A helical minibinder against a Streptomyces anti-sigma factor antagonist

The starting design is a 63-residue minibinder that lays two helices against its target, an anti-sigma factor antagonist from an unclassified Streptomyces. All structures and binding effects described here come from modelling, and none is an experimental result.

Target sequence: MAKKETKGTDQAVQAGLLSVVTTVDAGIRVVSPTGEIDQQTSEPLRQALDATAPPGPRVVADMSGVSFMDSTGINILIAAHRDLAEAGGWLRLAAPTGPVLHTIRLVGIDTVIDCHDTLRQALNT

Starting binder sequence: SDEEEYLEFLLQLYFQMVIDFRLLLAENGGKLSEEDVEIYMKILEKIRKRIEKAIEKMEEEDD

A model of the two together, with the target as the first chain:
């Protein structure tokens, strides 16, 4: 019973099967979705990637907790890439795994948005 | 087969991306930037090439 009440469930923005945690590393916004990204779950991710959100328009999306992503997720990433660039920043992707990495490579989103194998690599570019 | 399932996945993704692109054009009054158009065209081309390769691989296995 006690292990089901972890502090993690109180710290995230959640919509259905997706929760999003935002942290800051040296002025870079680290947006960490966990779960599945689709039309029904995507709003917390869209809001976390908003180009006007603090601390600024430099964003790493840590994809390591994302287990599924459809075309809705692809479109959100493309729009965020554009909006962040227009605001003078950038979007980078970090650590996609499994079927999400396969989709990113298949679609070629990694030729449009900088994609790194680890969060550390995405932060250090 | 795994190749048939992969081909079905690719086709579904391709058509969903086409639909998404058309909806984005409609929402923006047909005024997407050249950059946005190029991004979607690159995505569609890459998926299309993967579809072609999957079909070729299935044809080789049938021989």
């Amino acid at each position: 019973m006690a292990k089901k009440e972890t502090k993690g469930t109180d710290q995230a923005v959640q919509a259905g099967l997706l929760s999003v945690v935002t942290t800051v590393d040296a002025g870079i916004r680290v947006v960490s979705p966990t779960g599945e990204i689709d039309q029904q779950t995507s709003e917390p991710l869209r809001q976390a990637l908003d180009a006007t959100a603090p601390p600024g328009p430099r964003v790493v999306a840590d994809m390591s907790g994302v287990s599924f992503m459809d075309s809705t997720g692809i479109n959100i990433l493309i729009a965020a890439h554009r909006d962040l660039a227009e605001a003078g920043g950038w979007l980078r992707l970090a650590a996609p795994t499994g079927p999400v990495l396969h989709t990113i490579r298949l679609v070629g989103i990694d030729t449009v948005i900088d994609c790194h194998d680890t969060l550390r690599q995405a932060l250090n570019t | 087969s795994d190749e048939e399932e992969y081909l079905e996945f690719l086709l579904q993704l391709y058509f969903q991306m086409v639909i998404d692109f058309r909806l984005l054009l409609a929402e923006n009054g047909g005024k997407l930037s050249e950059e946005d158009v190029e991004i979607y065209m690159k995505i569609l081309e890459k998926i299309r090439k993967r579809i072609e390769k999957a079909i070729e691989k299935m044809e080789e296995e049938d021989d």

On the binder's first helix, F9, L10 and L13 gather around target L106, M17 rests against target S71 and I74, and D20 hydrogen bonds to target S71 and N75. On the second, D36 forms a salt bridge with target R82, I39 meets target I78 and V112, and Y40 hydrogen bonds to target N75 while leaning on I78. Binder I43, K46, I47 and R50 line the target's L106 to G108 stretch.

The first step combines M to H at position 17, D to Y at position 36 and Y to V at position 40, and predicted binding is weaker. The variant has no reliably modelled placement. Tyrosine cannot keep the salt bridge to target R82, valine cannot hydrogen bond to N75, and histidine brings polarity near I74, but their effects cannot be separated. The starting design remains the running best.

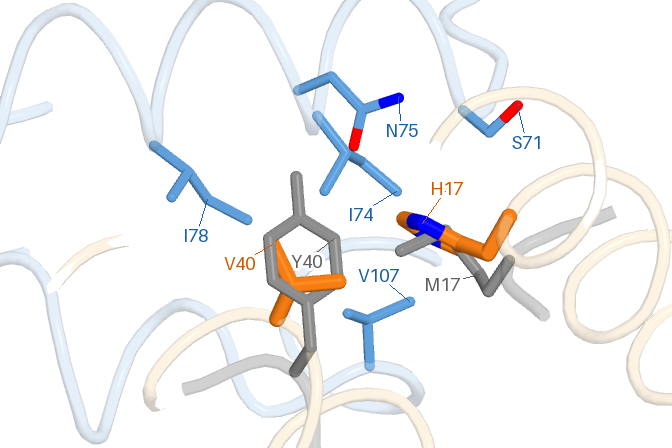
M to H at position 17 and Y to V at position 40 near target S71, I74, N75 and I78, with old side chains gray, new ones orange and target residues blue. Only one of the repeated predictions is pictured each time, with dashes for its possible hydrogen bonds; the discussion ignores those that don't recur across predictions.

Replacing D with N at position 20 underperforms in silico. The aspartate hydrogen bonds to target S71 and N75, whereas the asparagine variant cannot be positioned with confidence. The two side chains are similar in size, which suggests that these polar partners prefer a charged acceptor to a neutral amide.

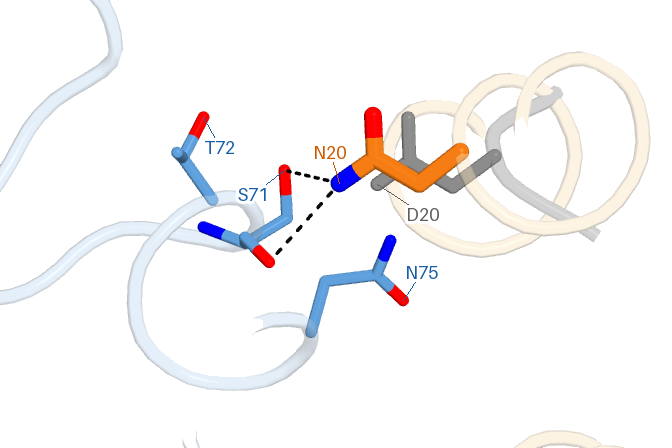
D to N at position 20, with target S71, T72 and N75.

With M to A at position 17, the modelled interface deteriorates. The resulting arrangement is uncertain, but a methyl group is probably too short to cover target S71 and I74 as methionine does.

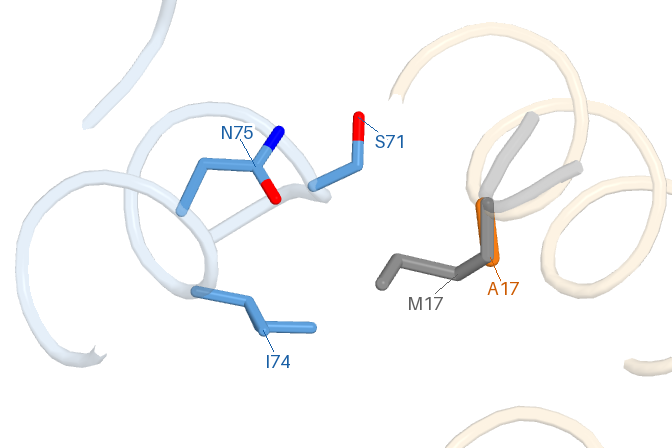
M to A at position 17, laid onto the earlier design's pose, with target S71, I74 and N75.

The next replacement, I to W at position 43, is expected to reduce affinity. Isoleucine sits against target V107, and the tryptophan variant finds no dependable fit, perhaps because the space cannot take so large a ring.

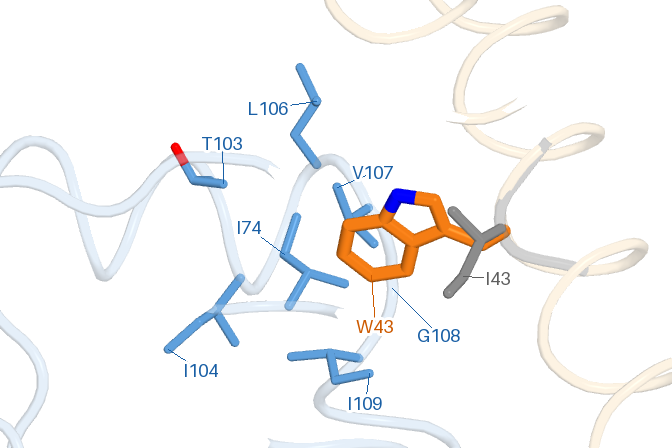
I to W at position 43, laid onto the earlier design's pose, with target I74, L106, V107 and I109.

Predicted binding is also weaker for I to V at position 43, again without a trustworthy placement. Valine keeps the branching but is one carbon shorter, so it may fall short of target V107.

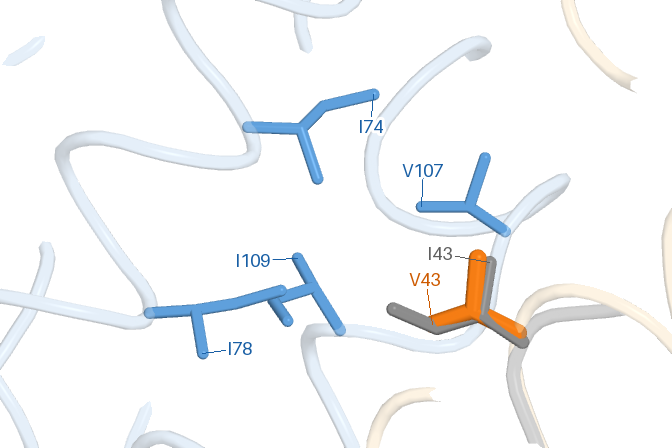
I to V at position 43, with target I74, I78, V107 and I109.

A step from I to L at position 43 underperforms in silico as well, leaving the complex poorly defined. Leucine matches isoleucine in volume but branches farther from the backbone. Together, the variants at this position suggest that the spot beside target V107 selects for shape as well as size.

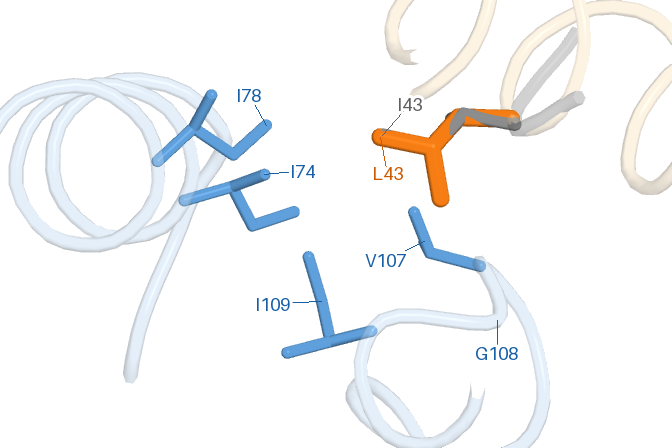
I to L at position 43, with target I74, I78, V107 and I109.

For K to E at position 42, the modelled interface deteriorates. The lysine has no lasting contact with the target, and the glutamate variant cannot be placed reliably, so contacts do not explain the result.

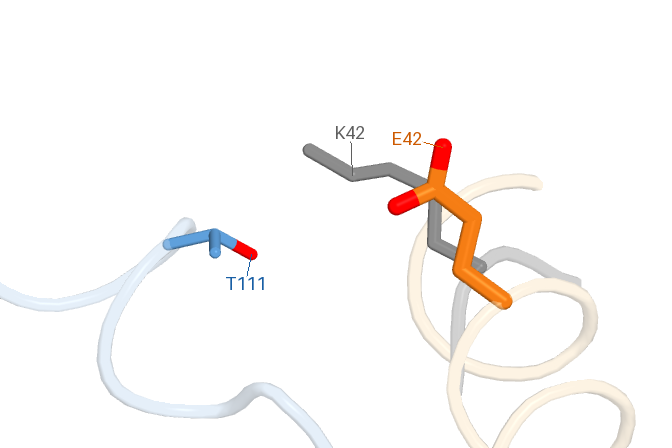
K to E at position 42, with target T111.

Replacing L with F at position 13 is expected to enhance affinity, and this variant becomes the running best. Leucine touches only target L106, while phenylalanine also reaches T103 and V107. The broad ring plausibly covers more of this largely nonpolar patch.

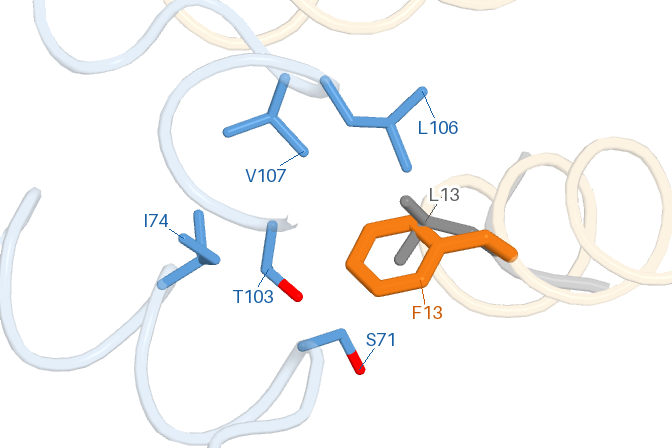
L to F at position 13, with target T103, L106 and V107.

On that background, K to N at position 42 outperforms in silico and is carried forward. The lysine here just grazes target T111, and asparagine makes no persistent contact, so the gain has no evident source at the interface. Removing positive charge is not a sufficient explanation, since glutamate fared worse on the earlier background.

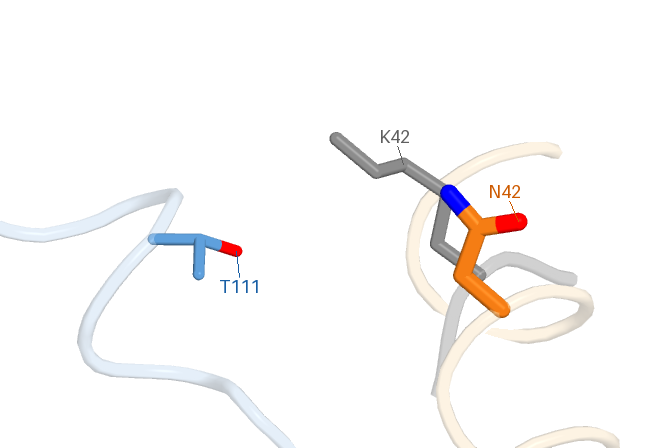
K to N at position 42, with target T111.

The next step joins Q to I at position 16, E to D at position 35 and K to I at position 46, and predicted binding is much weaker. In the running best, these residues respectively rest against target S71, brush H81 and lie against G108. The variant has no credible placement. Each new side chain is shorter and two lose their polar tips, but no single replacement can be blamed.

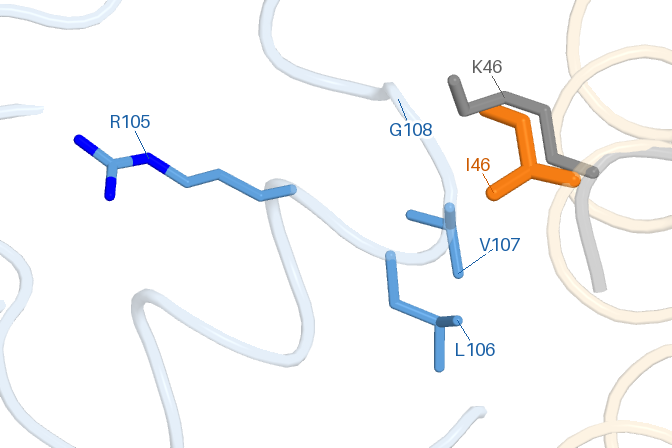
K to I at position 46, laid onto the earlier design's pose, with target R105, L106, V107 and G108.

With F to I at position 13, the modelled interface deteriorates sharply. In the running best, the ring spans target D70, S71, T103 and V107, while the isoleucine variant cannot be located with any certainty. As with leucine, a smaller aliphatic side chain seems unable to bridge these two parts of the target.

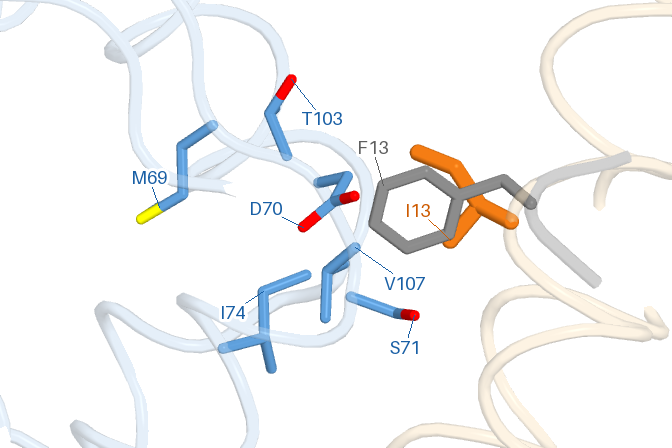
F to I at position 13, with target D70, S71, T103 and V107.

Predicted binding is stronger after K to R at position 46, which joins the running best. Lysine only lies against target G108. Arginine contacts both V107 and G108 and hydrogen bonds to the backbone of R105, L106 and V107. Carbonyl groups are often left exposed where a helix ends, as one does here, and the multiple donors of a guanidinium group probably suit them well.

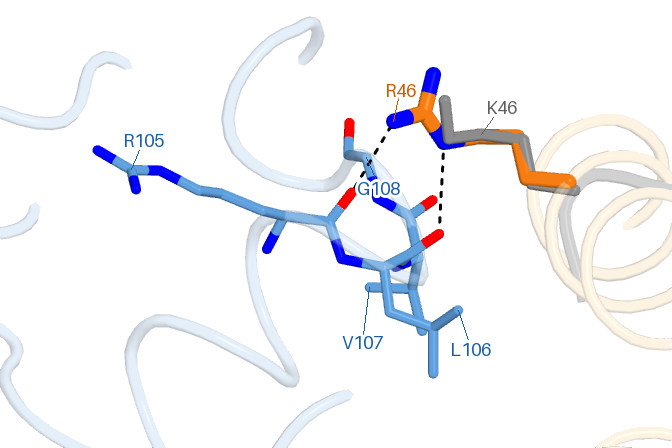
K to R at position 46, with target R105, L106, V107 and G108.

The replacement of I with L at position 51 underperforms in silico and is not kept. Neither residue touches the target consistently, but binder I47 loses its contact with target V107. Altered packing within the binder may therefore be reaching the interface indirectly.

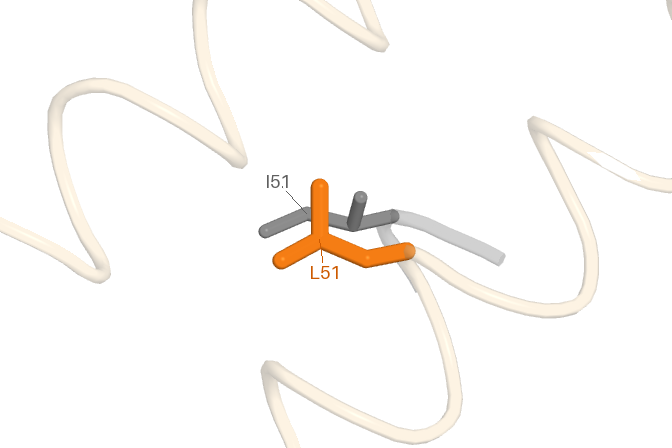
I to L at position 51, with no target residue close enough to be drawn.

When D to I at position 36, L to I at position 44 and I to V at position 47 are made together, the modelled interface improves, and all three enter the running best. Binder I36 gives up the salt bridge but still rests against target R82. Position 44 stays off the interface, and V47 only skims target L106 and V107, which isoleucine contacted more fully. Elsewhere, binder F9 gains contact with target F68, and binder E35 gains a hydrogen bond to target H81. A small adjustment in how the helices sit could account for this, although the credit belongs to the combination.

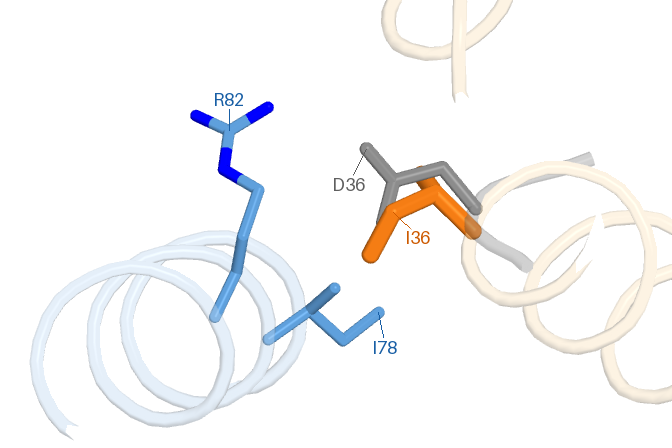
D to I at position 36, with target I78 and R82.

Changing M to E at position 17 is expected to reduce affinity greatly, and the running best stands. Glutamate keeps the contact with target S71 but loses I74. Binder D20 also stops nestling against target N75, and the bond from binder E35 to target H81 disappears. A charged group is probably a poor partner for I74, which agrees with the alanine result in pointing to a need for nonpolar reach.

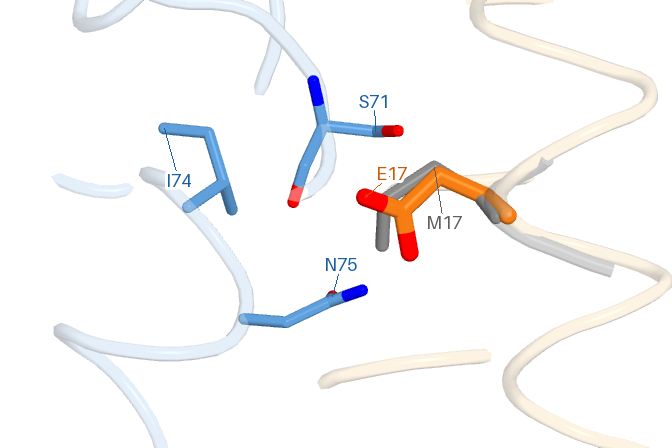
M to E at position 17, with target S71, I74 and N75.

A step combining Y to W at position 6, M to F at position 17 and L to Y at position 32 underperforms by a wide margin in silico and is discarded. Binder W6 touches target H102 and L106 but lacks the tyrosine's hydrogen bond to H102. Binder F17 adds target N75 and I78 to the methionine's contacts, while Y32 loses the leucine's faint touch on target R82. Meanwhile, binder F13 parts from target T103 and binder Q16 from target S71. The larger rings may gain contacts at their neighbours' expense, though none is tested alone.

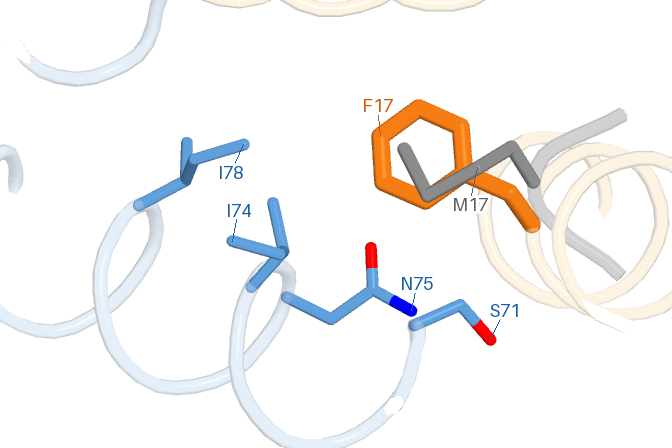
M to F at position 17, with target S71, I74, N75 and I78.

The best design overall carries F13, I36, N42, I44, R46 and V47. Its predicted binding is much stronger than that of the starting design, and its interface is modelled with confidence.

Final binder sequence: SDEEEYLEFLLQFYFQMVIDFRLLLAENGGKLSEEIVEIYMNIIERVRKRIEKAIEKMEEEDD

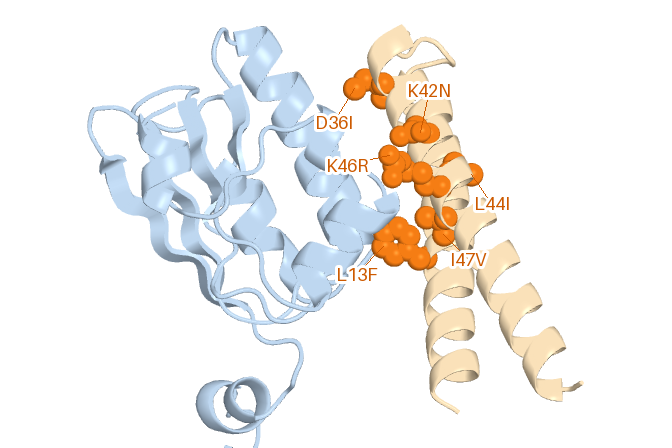
The whole final complex, with the target pale blue, the binder pale orange and side chains that differ from the start as orange spheres.

For this target, the predictions favor a closely fitted nonpolar centre. The binder does best with phenylalanine at position 13, reaching from target S71 and I74 to T103 and V107, methionine at 17 over S71 and I74, and isoleucine at 43 against V107. Binder F9, L10, I39 and R50 extend the contact to target F68, L106, I78 and V112, although they are never varied. Around this centre, the favored polar groups are aspartate at position 20 for target N75 and arginine at 46 for the backbone near R105. Binder Y6, E35 and Y40 hydrogen bond to target H102, H81 and N75, but their individual importance is not isolated. The salt bridge to target R82 appears dispensable, at least alongside the replacements at 44 and 47.

The predictions argue against smaller aliphatic residues at binder position 13, a short or acidic one at 17, a neutral amide at 20, and larger, smaller or differently branched residues at 43. Positions with little or no target contact also need care, since the modelling prefers asparagine to lysine and lysine to glutamate at 42, and isoleucine to leucine at 51.